Client: The target is a bacterial protein with a HicB-like antitoxin domain, and the binder is a 92-residue minibinder.

Target sequence: MHAVNTLEFDPMRQVVISRGESGYWIAECPSLPGCVSQGLTREEAIRNIKAAIALFIETLKDDGLAVPDDTFETTVIAV

Starting binder: SPRRYKKIKIRPQPPFKKDGEPFVLQAAAVDENGEIVMFDIPDRDARSEESIRAYVTRRLAEEEGGVEDYDELDALLDEALADPEIQRWLAQ

This is the structural model for those sequences.
């Protein structure tokens, strides 16, 4: 069966950006446990989490492991 | 419990500074359960294969469970460091 490649099948990854003390920014990718990065600015943290996601996925694929799906809705709640 | 790693990859990353220290490489290590540990490598520890090996070894030893087999880890680091991308980066 041919899968229909309509435009882009590149997965989009949800990222949570939060601000730590002293202006540091932390970025995490919830669908990839352990995939975290940092930056002095928000933009730097975003660039770094993009690189971290790419490396994480490459490492899984190199080892023959499945790449987790990121089709889940992400919601922040107070508990 | 002790951890056995089965794959390590190291890649250049867009540099950033934390507390005045630039971080220039990123490492990812997969253990035998498929769990991944990731961390950044500072510029001061990224100047040679030996310094990168020492830094990655120490960071994985500090992870919960430590390192079960350092000879296996060394072999994985040989593989990671032989990658043409990291060799080109080191040669600049």
């Amino acid at each position: 069966m041919h899968a229909v490649n309509t435009l882009e099948f590149d997965p989009m990854r949800q990222v949570v950006i939060s601000r730590g003390e002293s202006g540091y920014w932390i970025a995490e990718c919830p669908s990839l446990p352990g995939c975290v990065s940092q930056g002095l600015t928000r933009e730097e943290a975003i660039r770094n989490i993009k690189a971290a996601i790419a490396l994480f996925i490459e490492t899984l694929k190199d080892d023959g492991l499945a790449v987790p799906d990121d089709t889940f809705e992400t919601t922040v709640i107070a508990v | 419990s002790p951890r056995r790693y089965k794959k390590i990859k190291i890649r250049p990353q867009p540099p950033f500074k934390k507390d005045g220290e630039p971080f220039v490489l990123q490492a990812a290590a997969v253990d035998e359960n498929g769990e991944i540990v990731m961390f950044d490598i500072p510029d001061r520890d990224a100047r040679s294969e030996e310094s990168i090996r020492a830094y990655v070894t120490r960071r994985l030893a500090e992870e919960e469970g430590g390192v079960e087999d350092y000879d296996e880890l060394d072999a994985l680091l040989d593989e990671a460091l032989a990658d043409p991308e990291i060799q080109r980066w080191l040669a600049q």

What is the site like?

Consultant: It centers on a target helix with a nonpolar patch (A52, L55, F56, L60) and acidic residues (E58, D62, D63), beside a strand and loops. Every structure and outcome here is a computed prediction, untested by experiment. Each candidate is compared with the reference, the best design so far.

Client: The first change is I36Y. Binder I36, on strand 3, rests against target F56 and L60.

Consultant: It ranks lower, with no reliable pose. A hydroxyl may suit this nonpolar spot poorly.

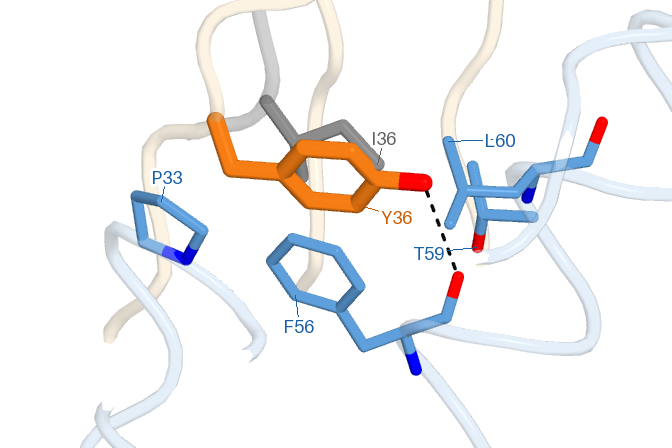
I36Y near target F56, T59 and L60, with the old side chain gray, the new one orange and target residues blue. Only one of the repeated predictions is pictured each time, with dashes for its possible hydrogen bonds; the discussion ignores those that don't recur across predictions.

Client: What about F16I? This binder loop residue touches target Q38, E44 and N48.

Consultant: The calculation disfavors it and finds no convincing placement. Isoleucine may be too small to replace the ring.

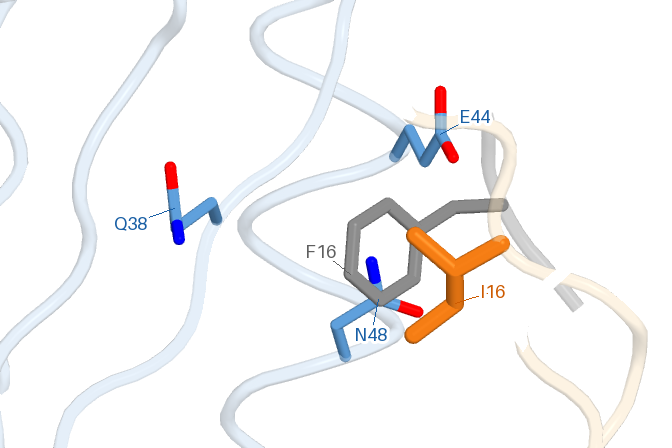
F16I with target Q38, E44 and N48.

Client: Binder R11, on strand 1, lies against target L55 and forms a salt bridge with E58. How does R11I fare?

Consultant: It ranks far lower. The pose is uncertain, so contacts cannot tell us why.

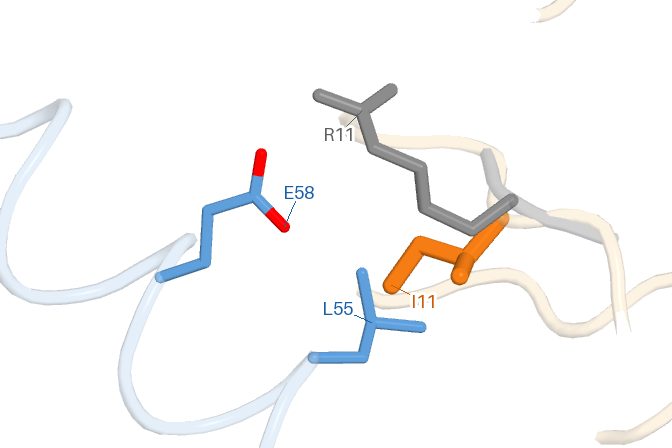
R11I laid onto the earlier design's pose, with target L55 and E58.

Client: Back at the isoleucine touching target F56 and L60, what does I36F do?

Consultant: It is predicted to be advantageous and becomes the reference. F36 keeps both contacts and adds target T59, which binder K7 also gains and A28 loses. The ring probably covers the patch more fully, without tyrosine's polar tip.

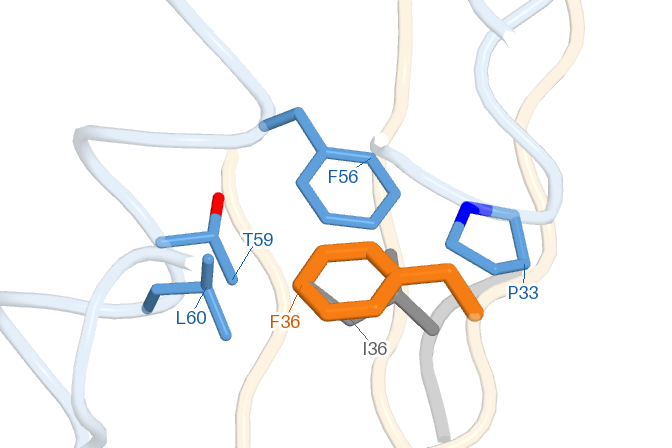
I36F with target F56, T59 and L60.

Client: Next is A28G, on strand 2, where the binder's alanine touches target L55.

Consultant: That is strongly disfavored, and no dependable pose emerges. Glycine removes the methyl group and may also loosen the strand.

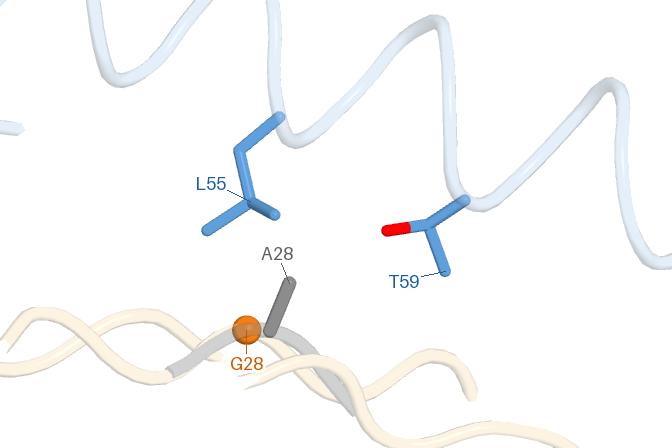
A28G with target L55 and T59.

Client: And D40K? The binder's aspartate, on strand 3, only grazes target Q38.

Consultant: It is tolerated, ranking about level, so the reference stays. K40 hydrogen-bonds to target S37, and binder D19 and Q26 gain hydrogen bonds, while Q26 loses packing against A52. These shifts bring no net benefit.

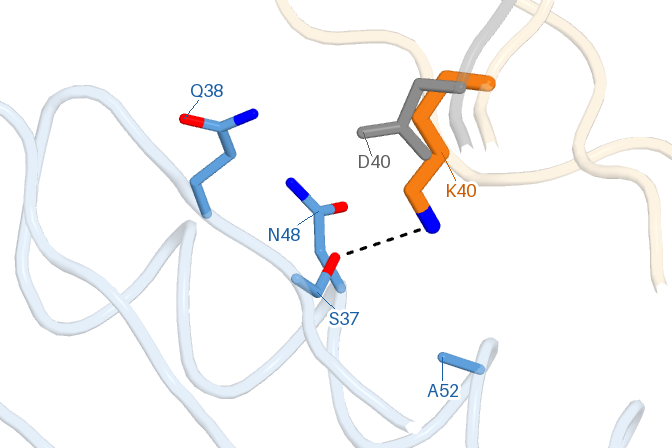
D40K with target S37, Q38, N48 and A52.

Client: What happens with F36L, replacing the ring that meets target F56, T59 and L60?

Consultant: The candidate is far inferior by the score. Leucine touches the same three residues, so the difference may lie in how closely a broad, flat ring fits them.

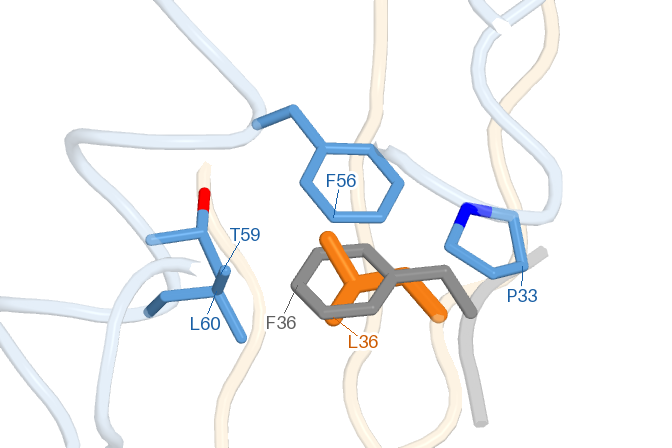
F36L with target F56, T59 and L60.

Client: Binder P14 sits in a loop, just brushing target R47 and N48. What of P14R?

Consultant: The ranking hardly moves, and the reference stands. The arginine lands near the like charge of R47, apparently at little cost at this edge of the site.

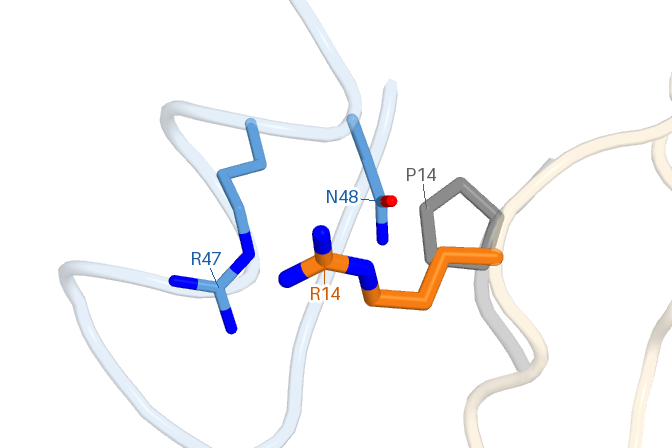
P14R with target R47 and N48.

Client: How about R11Y, at the arginine contacting target L55 and E58?

Consultant: It is predicted to be severely damaging. The binder adopts a different pose, with Y11 against target A51 and A54. The ring may not fit the original arrangement.

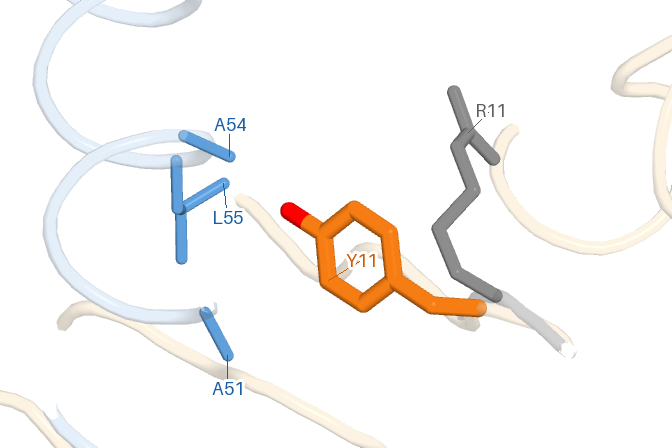
R11Y with the old binder laid onto the new pose, showing target A51, A54 and L55.

Client: On strand 1, binder K6 packs against target D63 and pairs with its charge. What does K6Y give?

Consultant: A lower rank. Y6 still touches D63 and hydrogen-bonds to it, while binder K7 takes up a salt bridge there. A neutral ring may suit this acidic corner less than lysine does.

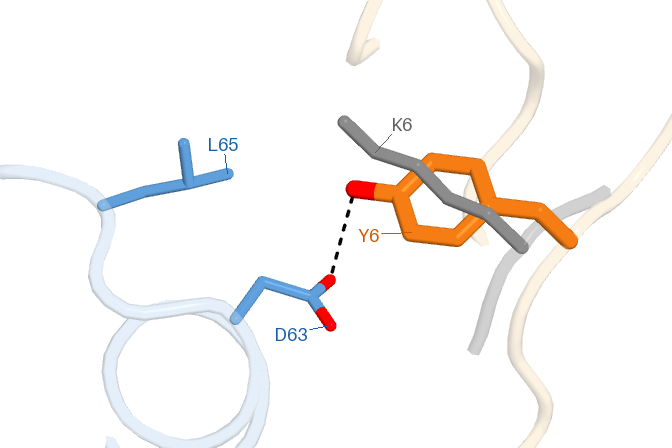
K6Y with target D63 and L65.

Client: Then V30T, on strand 2. The binder's valine scarcely reaches target T59 and D63.

Consultant: The calculation disfavors it. Threonine is just as marginal, while binder K6 loses its hold on D63 and K7 loses T59. The cost may be indirect.

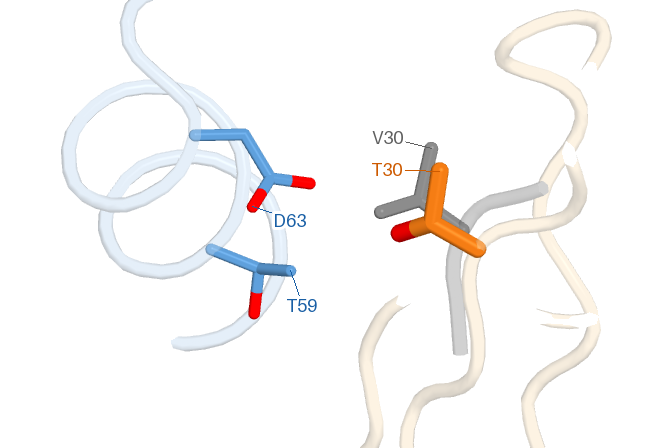
V30T with target T59 and D63.

Client: In the current reference, binder F16 touches just target Q38. What about F16W?

Consultant: It ranks higher and is carried forward. W16 spans target Q38, G39, E44 and N48, although binder K18 loses Q38. The larger ring plausibly helps by covering more surface.

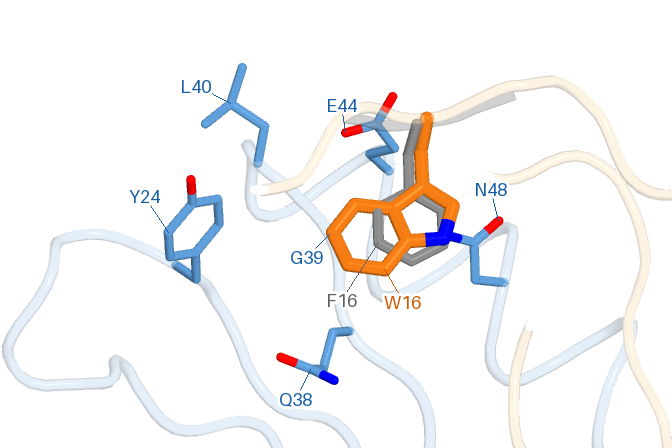
F16W with target Y24, Q38, G39, E44 and N48.

Client: And W16T, replacing the tryptophan across those four target residues?

Consultant: That ranks much lower. Threonine keeps E44 and hydrogen-bonds to N48 but loses Q38 and G39. Together with the isoleucine result, this suggests a need for a broad ring.

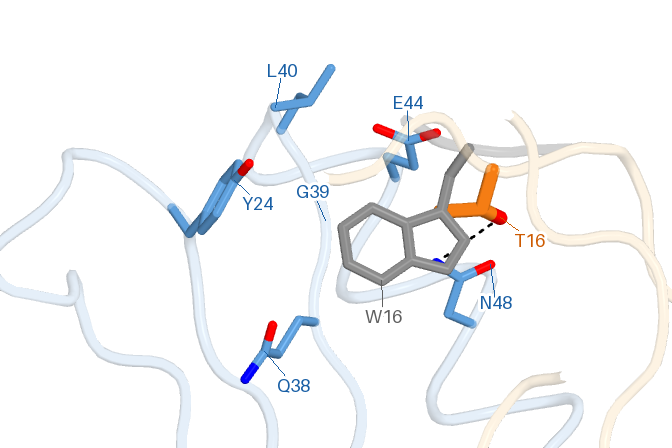
W16T with target Q38, G39, E44 and N48.

Client: What does A28L do at the alanine facing target L55?

Consultant: It is inferior by the score. Leucine adds target F56 and T59, but the binder's strand 1 contacts rearrange: K6 loses D63, K7 loses T59 while pairing with D63, and K9 gains L55. The bulk may crowd a snug interface.

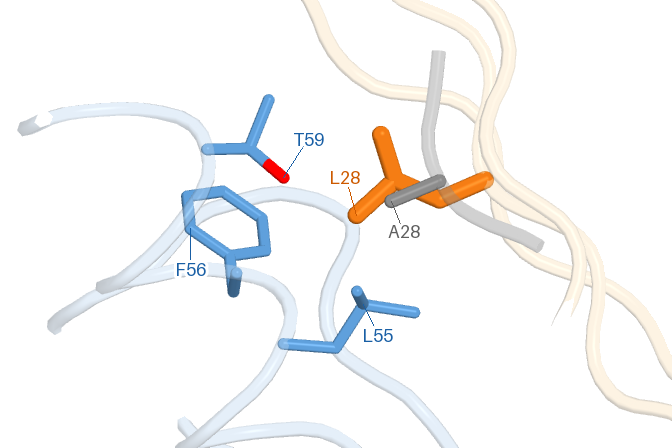
A28L with target L55, F56 and T59.

Client: Now V30R, again at the valine with little contact to target T59 and D63.

Consultant: The calculation favors it, making it the reference. R30 forms a salt bridge with target D63 and lies against L65. Binder K6 lets go of D63, but K7 pairs with both D62 and D63. Arginine probably supplies reach and charge that valine and threonine lack.

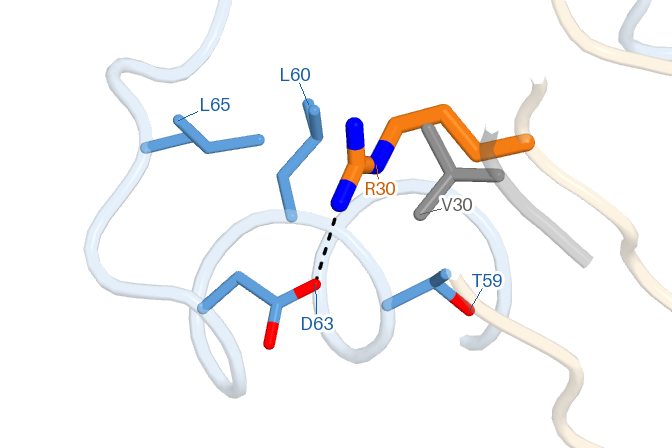
V30R with target T59, D63 and L65.

Client: R11E reverses the charge of the residue touching target L55 and bridging to E58. What follows?

Consultant: It is tolerated, with essentially the same rank, and the reference stays. E11 still touches L55 despite the like charge of E58 nearby. Binder K9 loses its E58 bridge but gains L55, and W16 gains N48. Positive charge thus seems dispensable at 11; a flexible, unbranched stem, which isoleucine and tyrosine lack, may matter more.

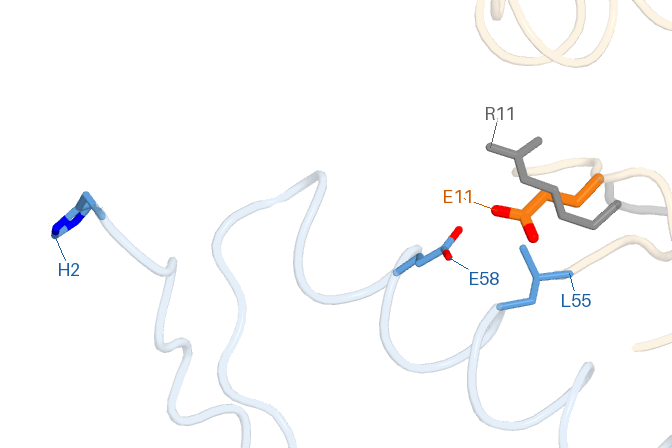
R11E with target L55 and E58.

Client: Binder K9, on strand 1, touches target E58, T59 and D62, with salt bridges to both acids. How is K9H?

Consultant: It is predicted to be damaging. Histidine keeps those neighbors, adds L55 and hydrogen-bonds to T59 and D62, but both salt bridges disappear. Being mostly neutral, it probably complements the acids less well.

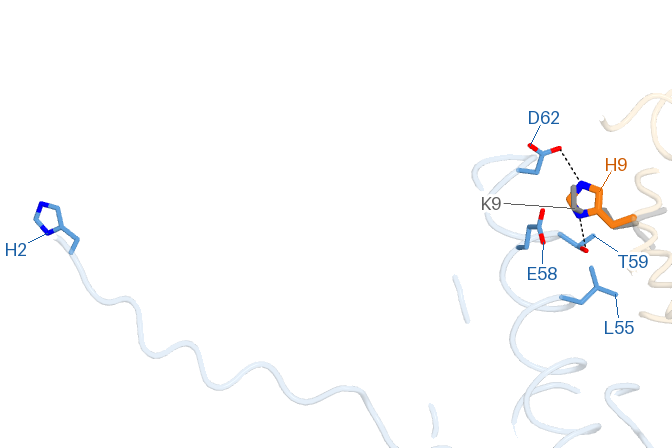
K9H with target L55, E58, T59 and D62.

Client: And A28Q, where the alanine meets target L55?

Consultant: It ranks far lower. Glutamine retains L55 and hydrogen-bonds to T59, but binder K7 loses D62 and Q26 loses its hydrogen bond to the target's A52 backbone. A long polar side chain may displace its neighbors here.

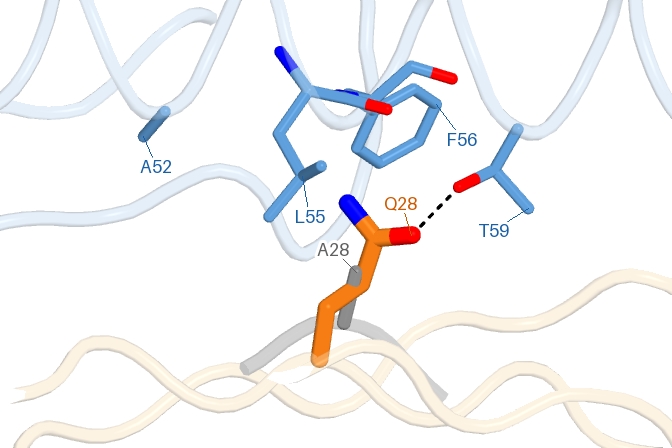
A28Q with target A52, L55, F56 and T59.

Client: Which design is best overall?

Consultant: The one combining I36F, F16W and V30R. It ranks far above the start, with a confidently predicted interface.

Final binder: SPRRYKKIKIRPQPPWKKDGEPFVLQAAARDENGEFVMFDIPDRDARSEESIRAYVTRRLAEEEGGVEDYDELDALLDEALADPEIQRWLAQ

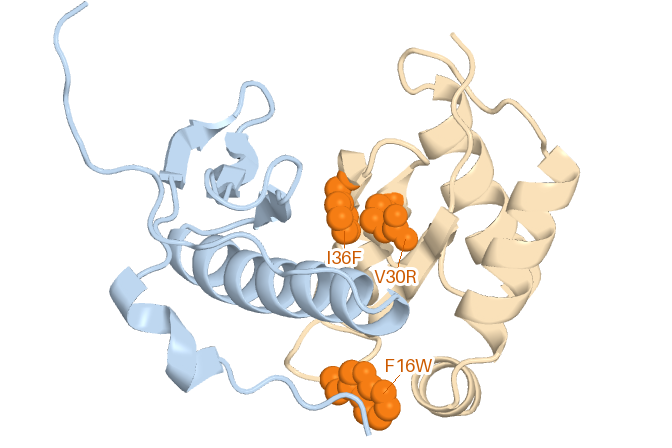
The final complex, target pale blue and binder pale orange, with side chains that differ from the start as orange spheres.

Client: So what does this target want from a binder?

Consultant: The predictions favor a close nonpolar fit on the helix, bordered by positive charges. Binder F36 covers target F56, T59 and L60, outranking isoleucine, leucine and tyrosine. Alanine suits position 28, against L55, better than glycine or larger residues. Binder M38 and Q26 also contact A52 and L55, though neither is varied.

For target E58, D62 and D63, the favored arrangement has binder K7, K9 and R30 supplying salt bridges. Position 11 accepts arginine or glutamate, but isoleucine and tyrosine are best avoided. Tryptophan is favored at 16 over smaller residues, although its contacts are not evident in the final model, leaving its role less certain. The predictions also caution against crowding position 28 or trading the salt bridges of K9 for hydrogen bonds: extra contacts alone do not ensure a higher rank.